The target is a retroviral aspartyl protease from a Chloroflexota bacterium: METFTYPIEVADLNSLRSRGIEATVNTGVFFTIAPSALLRELAIERIGTRPLQLAEGRRLEMSIGHASVTIDGRSGITILAFGDDNEPLLLGEYTLIGLALTPDPVEHRFVSLEPLPLY

The starting design is a minibinder of 79 residues: MKKTVEVPLDDYILKFIIENDDPKILELLLEYYKQMGKILFAYLKRKYPNLSSEEILELIKEILQEGIEKVTIIIKKKN

Computed backbone of the complex, before any changes:
């Protein structure tokens, strides 16, 4: 599976602060990992930690928080992890599930998922 | 014929949300977790069609609780 980059917007839950950033997509991570410098600029609060499995099986306890993510004009709250200051933002499957998006690695864009069958 | 499945919020999720002092943020997070539970249910049912609804709800609990479980431990230490 190939990775690609895509512009997204990250904001605090009150939408007082936002930043556009190029996200790395299709990396296989479940929770989005954002650079701590970005999350500090947005004043995102650490609400706890989660054990995350990194490449080659290494596990780390990483701080997590809530943020709003916008992709192609679609916005939603997500859980994301505080990564290193110099790392790219890795867009996770959990965030895409919450926005009802799936990546198209051939066309380097997103496809909307069908709405839930609710009655 | 099909029923909508309501995903219950766990006591741990509710405790975390109530701990936040900003009532505007509290409302946003309550709605977020309710909607995310419904979205995860549909997603997991499609991905694992052979799992029962109860098994899928347990998976959702694991996904949503891990961070909240650790926040709950911090709250207990403060008390």
């Amino acid at each position: 599976m190939e990775t690609f980059t895509y512009p997204i917007e990250v904001a605090d839950l009150n939408s007082l602060r936002s930043r556009g950033i190029e996200a790395t997509v299709n990396t296989g991570v479940f929770f989005t990992i954002a650079p701590s410098a970005l999350l500090r600029e947005l004043a995102i609060e650490r609400i706890g930690t989660r054990p995350l499995q990194l490449a080659e099986g290494r596990r780390l306890e990483m701080s997590i928080g809530h943020a709003s993510v916008t992709i192609d004009g679609r916005s939603g709250i997500t859980i994301l992890a505080f990564g290193d200051d110099n790392e790219p933002l890795l867009l996770g499957e959990y965030t895409l599930i919450g926005l009802a998006l799936t990546p198209d690695p051939v066309e380097h864009r997103f496809v909307s998922l069908e709405p839930l069958p609710l009655y | 014929m099909k029923k909508t499945v309501e995903v219950p919020l766990d006591d741990y999720i509710l405790k975390f949300i109530i701990e936040n002092d900003d009532p505007k943020i509290l409302e946003l997070l309550l709605e977020y977790y309710k909607q995310m539970g419904k979205i995860l249910f549909a997603y997991l049912k499609r991905k694992y069609p052979n799992l029962s609804s109860e098994e899928i709800l347990e998976l959702i609990k694991e996904i949503l609780q891990e961070g909240i479980e650790k926040v709950t431990i911090i709250i207990k230490k403060k008390n």

The site spans a target helix bearing Glu93, Tyr94, Ile97 and Gly98, strands bearing Ile47 through Pro51, Ile64, His66 and Ile77, and loops bearing Leu13 and Phe30. The binder's first helix lays Ile25, Leu29, Tyr32, Tyr33, Met36, Ile39 and Tyr43 across this largely nonpolar surface, while its second helix and the following loop reach target Tyr94 and Arg50. Binding has not been measured, and every structure and outcome here comes from a computational model. Each variant makes substitutions in the working design, the best binder so far, which is initially the starting sequence.

The first variant changes Tyr32 to Phe, Met36 to Leu and Leu40 to Val. Tyr32 rests on target Ile77 and hydrogen-bonds to target Tyr94, Met36 covers target Tyr94, Ile97 and Gly98, and Leu40 grazes the same helix. Predicted affinity is much lower, and no reliable binding geometry emerges. Losing the tyrosine hydroxyl may contribute, although its effect cannot be separated from the others.

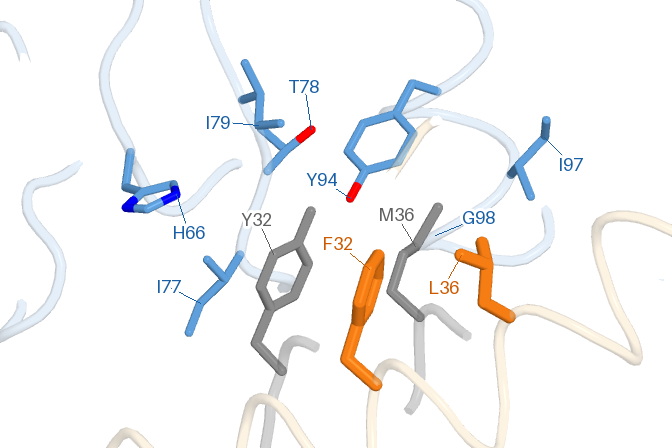
Tyr32 to Phe and Met36 to Leu near target Ile77, Tyr94 and Ile97, with old side chains gray, new ones orange and target residues blue. Each close-up shows one of several predicted models, with close polar atoms joined by dashes; the discussion ignores those that don't recur across predictions.

Met36 to Gln is next paired with Lys70 to Ala. The methionine lies against the target helix, whereas the lysine has no lasting contact. The pair is predicted to impair binding severely, leaving the binder's placement uncertain. A polar amide plausibly suits the nonpolar patch at target Tyr94 and Ile97 poorly.

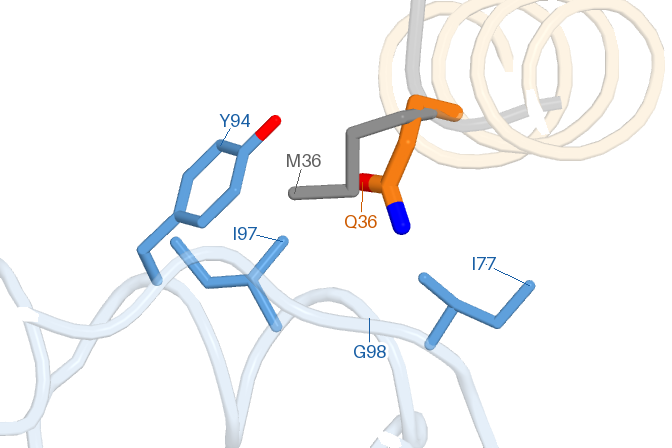
Met36 to Gln beside target Tyr94, Ile97 and Gly98.

Lys2 to Glu alters a residue with no steady partner, and the accompanying Phe16 to Tyr alters a ring lying against target His66. Predicted affinity is essentially unchanged, so the working design stays. The binder shifts: Glu2 and Tyr16 brush target Tyr119 and Glu45 respectively, Tyr12 meets target Ile47 and Gly48, and Leu29 reaches target Ile77. The new packing may offset what the ring gives up.

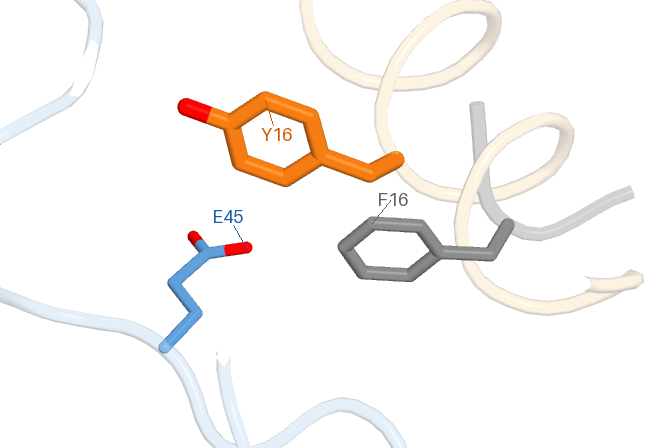
Phe16 to Tyr near target Glu45, with the old binder laid onto the new pose.

Another variant combines Lys24 to Phe, Leu29 to Ile and Val71 to Phe. Leu29 sits against target Leu13 and His66, while Lys24 and Val71 only skim target Asn14 and Ile47. The combination is computed to be strongly unfavorable and yields no dependable complex. Isoleucine branches close to the backbone and may fit this helical position less well, though either new ring could also interfere.

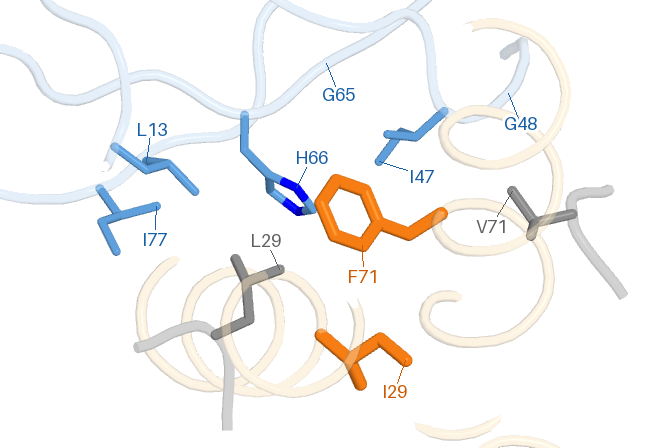
Leu29 to Ile and Val71 to Phe, overlaid on the earlier pose, with target Leu13, Ile47 and His66.

Leu28 to Val and Val71 to Met both concern the rim, where Leu28 lightly touches target Leu13 and Ile77, and Val71 target Ile47. Together they are expected to reduce affinity greatly. The bound arrangement is unresolved, and such faint original contacts do not explain so large an effect.

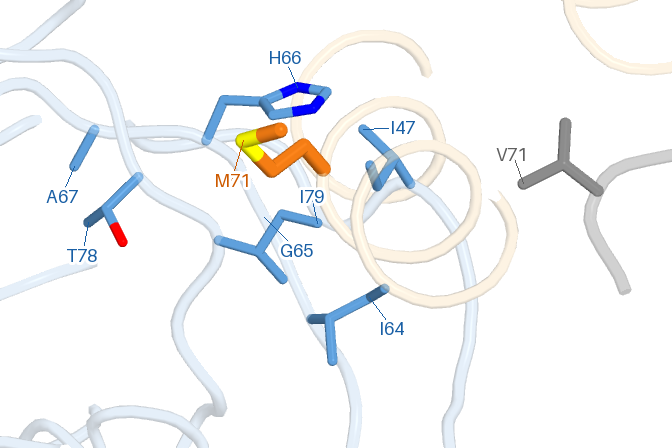
Val71 to Met, overlaid on the earlier pose, near target Ile47, Ile64 and His66.

Leu29 to Thr comes with Lys38 to Arg and Lys47 to Arg. Leu29 contacts target Leu13 and His66, Lys38 has no regular partner, and Lys47 grazes target Glu93. The result is a large predicted loss, without a trustworthy pose. Threonine, smaller and more polar than leucine, would probably cover target Leu13 poorly.

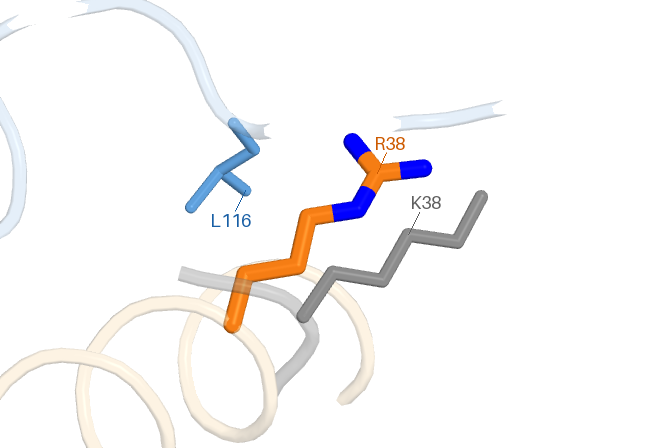
Lys38 to Arg, overlaid on the earlier pose, near target Leu116.

The next variant carries Lys2 to Leu, Leu29 to Ile and Leu64 to Ile. Lys2 has no stable contact, but Leu29 meets target Leu13 and His66, and Leu64 meets target Tyr94. Predicted affinity is far lower, and the binder cannot be placed with assurance. Both interface substitutions preserve size and hydrophobicity, which suggests that side-chain shape matters.

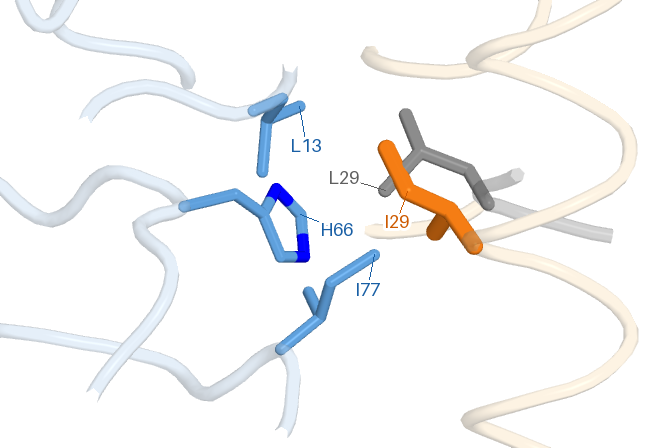
Leu29 to Ile among target Leu13, His66 and Ile77.

Thr4 to Ala is combined with Tyr32 to Leu and Tyr33 to Leu. Thr4 just reaches target Tyr119, while the tyrosines pack against and hydrogen-bond to target Tyr94 and His66 respectively. The set is predicted to impair binding greatly, and no convincing complex forms. Leucine offers neither a flat ring nor a hydroxyl, a likely cost at these positions.

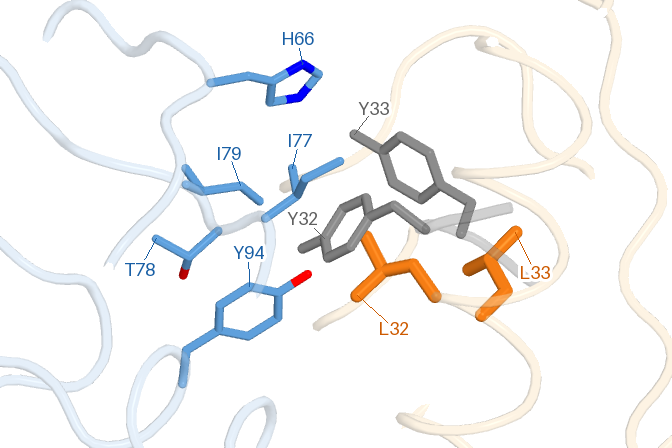
Tyr32 to Leu and Tyr33 to Leu with target His66, Ile77 and Tyr94.

Lys38 to Tyr and Lys47 to Arg replace residues whose only contact is a glancing one between Lys47 and target Glu93. This variant is computed to be unfavorable. Its geometry is uncertain, and the original contacts offer no clear cause.

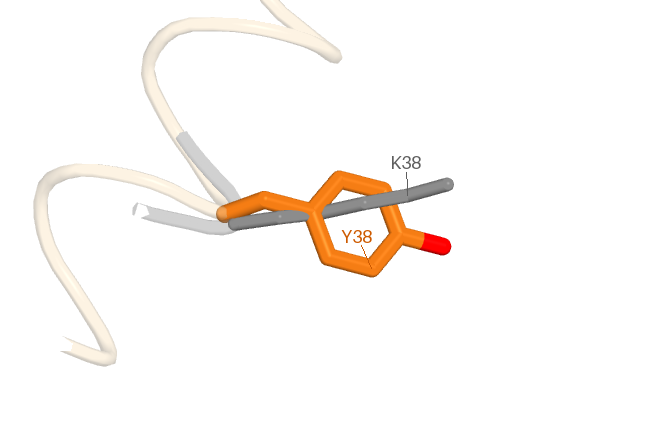
Lys38 to Tyr, overlaid on the earlier pose, with no target residue close enough to draw.

Leu29 to Phe, Tyr32 to Asp and Lys70 to Ile follow. Leu29 and Tyr32 together cover target Leu13, His66, Ile77 and Tyr94, while Lys70 is unengaged. The substitutions are expected to reduce affinity sharply, and the model settles on no reliable placement. A carboxylate would be costly to bury beside target Ile77, and phenylalanine may crowd position 29.

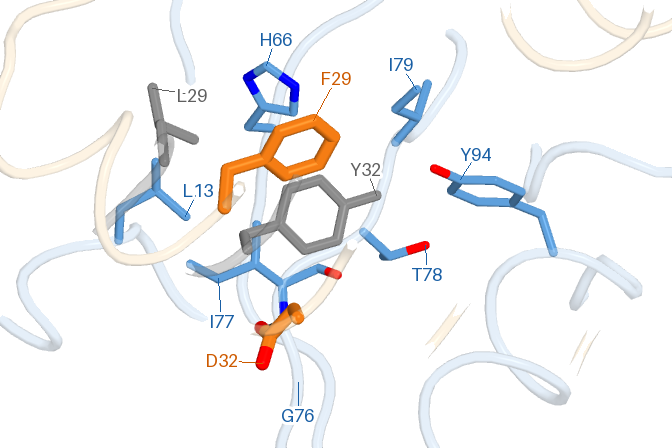
Tyr32 to Asp and Leu29 to Phe near target Leu13, His66, Ile77 and Tyr94.

A further variant makes Ile25 to Phe, Tyr33 to Leu and Glu66 to Thr. Ile25 leans on target Leu13, Tyr33 hydrogen-bonds to target His66, and Glu66 forms a salt bridge with target Arg50. The predicted loss is large, with the pose left in doubt. Removing polar anchors from separate parts of the interface is a plausible cause.

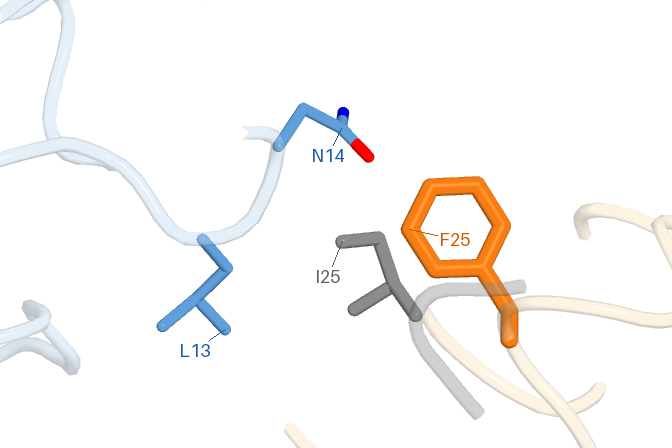
Ile25 to Phe, overlaid on the earlier pose, beside target Leu13 and Asn14.

Ile25 to Pro and Gly67 to Glu alter a helical residue resting on target Leu13 and a loop residue grazing target Ile64. Predicted affinity is lower, and the complex is poorly defined. Proline may disturb the helix, or the loop may lack room for a side chain at position 67.

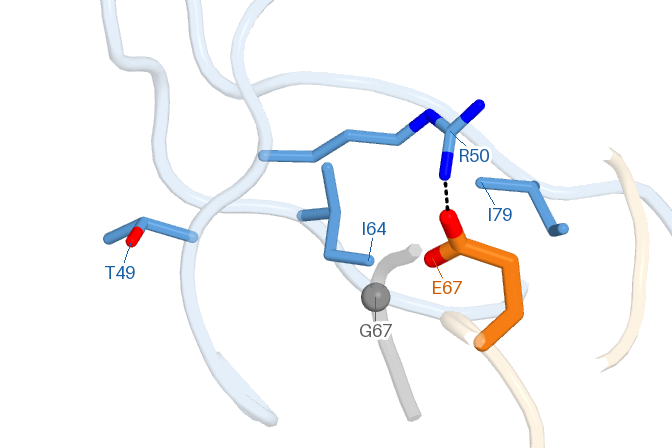
Gly67 to Glu near target Thr49, Arg50 and Ile64.

Leu14 to Ile, Asn20 to Leu and Leu57 to Ala affect the binder's second strand and second helix, at positions without steady target contacts. The variant is expected to enhance affinity greatly and becomes the working design. The new residues also lack steady contacts, but the pose shifts. The backbones of Glu62 and Glu66 now hydrogen-bond to target Arg50, and Gly67 pairs backbone to backbone with target Thr49, while Met36 leaves target Ile97. The effect is presumably indirect, perhaps through the binder's own packing, and no single substitution can be credited.

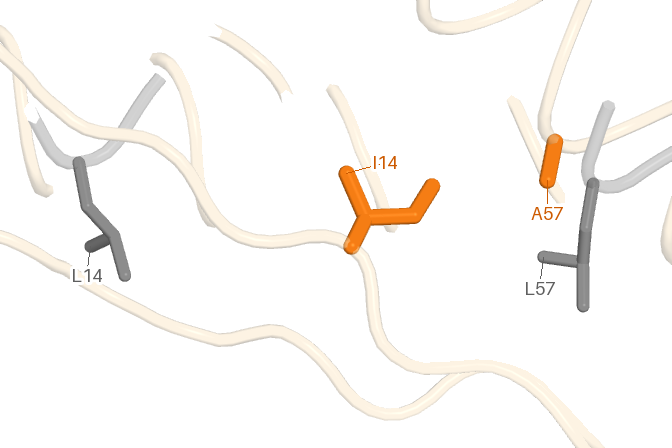
Leu14 to Ile and Leu57 to Ala, with the old binder laid onto the new pose and no target residue close enough to draw.

On this background, Ile25 to Leu is paired with Tyr32 to His. Ile25 contacts target Leu13, and Tyr32 lies on target Ile77 and Thr78 while hydrogen-bonding to target Tyr94. The pair is predicted to impair binding. Leu25 keeps its partner, and His32 bonds to both target Tyr94 and the backbone of target Ile77. However, Ile63 leaves target Tyr94, and the backbone bonds from Glu62 and Glu66 to target Arg50 disappear. These distant losses may outweigh a sound local fit.

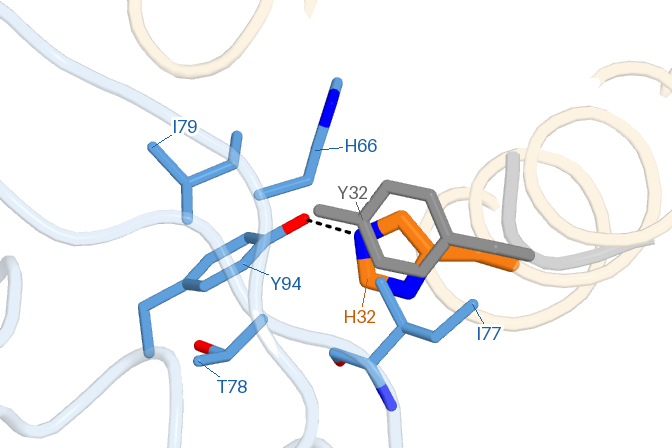
Tyr32 to His with target Ile77, Thr78 and Tyr94.

Lys24 to Tyr and Met36 to Ile replace a residue skimming target Asn14 and another covering target Tyr94 and Gly98. The pair is computed to be about neutral and is not retained. Tyr24 settles against target Asn14, Ile36 keeps only target Tyr94, and Glu62 loses its backbone bond to target Arg50. Gains and losses may roughly cancel.

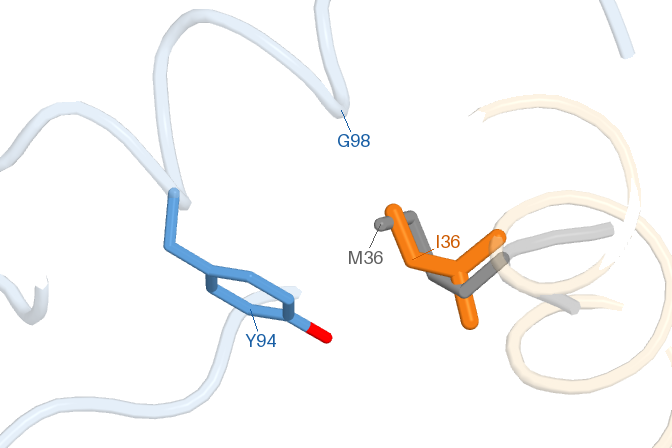
Met36 to Ile beside target Tyr94 and Gly98.

Leu28 to Lys and Ile68 to Ser make two nonpolar positions polar. Leu28 rests on target Leu13, and Ile68 on target Ile47 and Ile64. Predicted affinity is higher, and this becomes the working design. Lys28 hydrogen-bonds to the backbone of target Leu13. Ser68 barely reaches the old partners, but Glu69 and Lys70 now lie against target Ile47, although Glu66 loses its backbone bond to target Arg50. The benefit could come from the new hydrogen bond, a better-seated loop, or both.

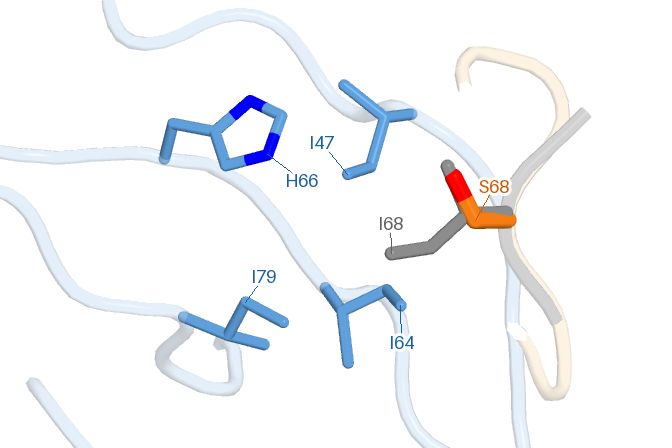
Ile68 to Ser near target Ile47 and Ile64.

Met36 to Val, Tyr43 to Leu and Glu66 to Gln are then made together. Met36 covers target Tyr94 and Gly98, Tyr43 bonds to target Glu93 while touching target Ile97, and Glu66 pairs with target Arg50 beside Pro51. The variant is computed to be strongly unfavorable. Val36 retains only target Tyr94 and Leu43 only target Ile97. Gln66 meets target Ile64 and takes over from Gly67 the backbone bond to target Thr49, and Ser68 bonds to the backbone of target Ile47. These additions apparently cannot replace the salt bridge, the tyrosine's hydrogen bond and lost packing, including Ile39 on target Ile97 and Ile63 on target Phe31.

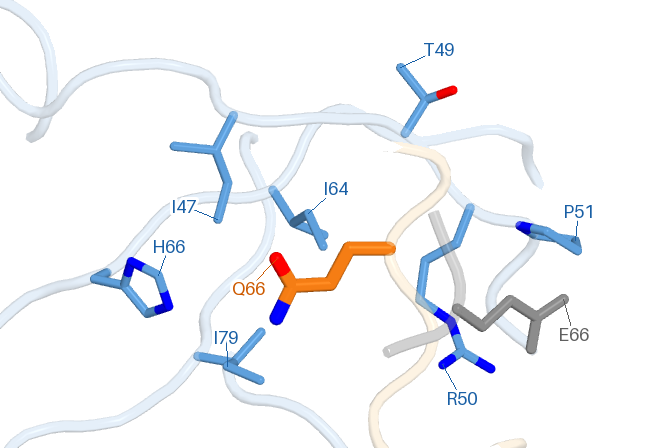
Glu66 to Gln with target Thr49, Arg50, Pro51 and Ile64.

Asp22 to Met is combined with Lys28 to Glu and Glu62 to Asp. Asp22 grazes target Asn14, Lys28 bonds to the backbone of target Leu13, and the Glu62 backbone bonds to target Arg50. The outcome is a predicted loss. Met22 and Asp62 preserve those contacts and Ala42 gains target Leu116, but Glu28 merely brushes target Leu13 and Ile77. A carboxylate cannot donate a hydrogen bond to a backbone carbonyl, which may account for part of the difference.

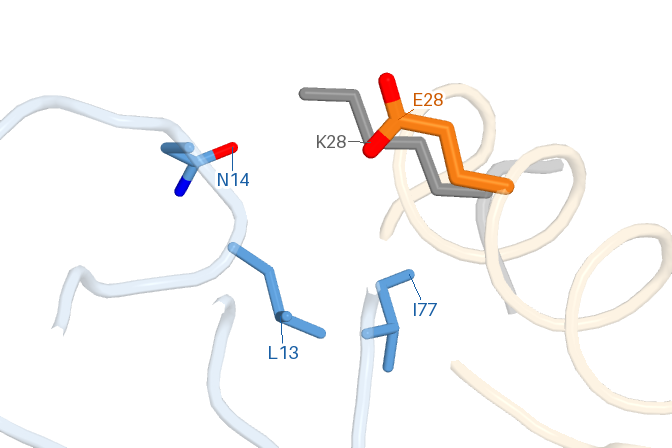
Lys28 to Glu near target Leu13, Asn14 and Ile77.

The best design overall carries Leu14 to Ile, Asn20 to Leu, Leu28 to Lys, Leu57 to Ala and Ile68 to Ser: MKKTVEVPLDDYIIKFIIELDDPKILEKLLEYYKQMGKILFAYLKRKYPNLSSEEIAELIKEILQEGSEKVTIIIKKKN

Its predicted affinity is far higher than that of the starting design, and its interface is modelled with confidence.

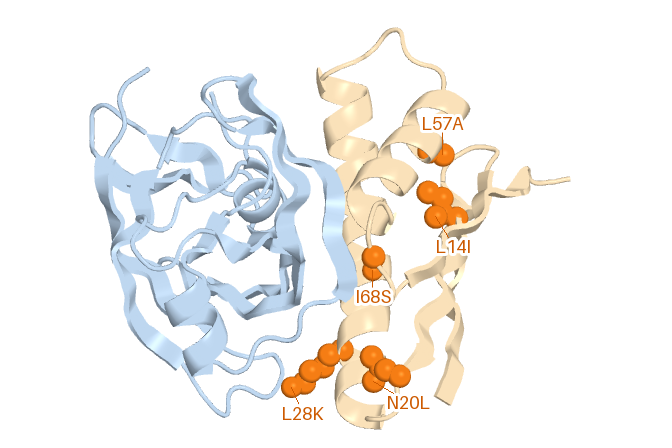
The final complex, with the target pale blue, the binder pale orange and side chains that differ from the start as orange spheres.

The predictions favor a binder helix that combines nonpolar packing with well-placed hydrogen bonds. Ile25 and Leu29 cover target Leu13, while Met36 and Ile39 cover the target helix at Tyr94, Gly98 and Ile97. Tyrosines at binder positions 32, 33 and 43 supply packing together with bonds to target Tyr94, His66 and Glu93, and a donor such as lysine at position 28 suits the backbone of target Leu13. Further along, the predictions favor nonpolar Ile63 and Leu64 against the target's aromatic residues, and a loop that follows the target strand. That loop has small residues at 67 and 68, backbone bonds from Gly67 and Glu69 to target Thr49 and Ile47, and salt bridges from Glu66 and Lys70 to target Arg50 and Glu45.

The predictions disfavor variants that replace Leu29 or the interface tyrosines, neutralize Glu66, make position 36 polar, or put an acid at 28, 32 or 67. Because the substitutions come in groups, each of these preferences is an inference. Positions outside the interface also deserve attention, since the largest predicted gain comes from residues with no steady contact with the target.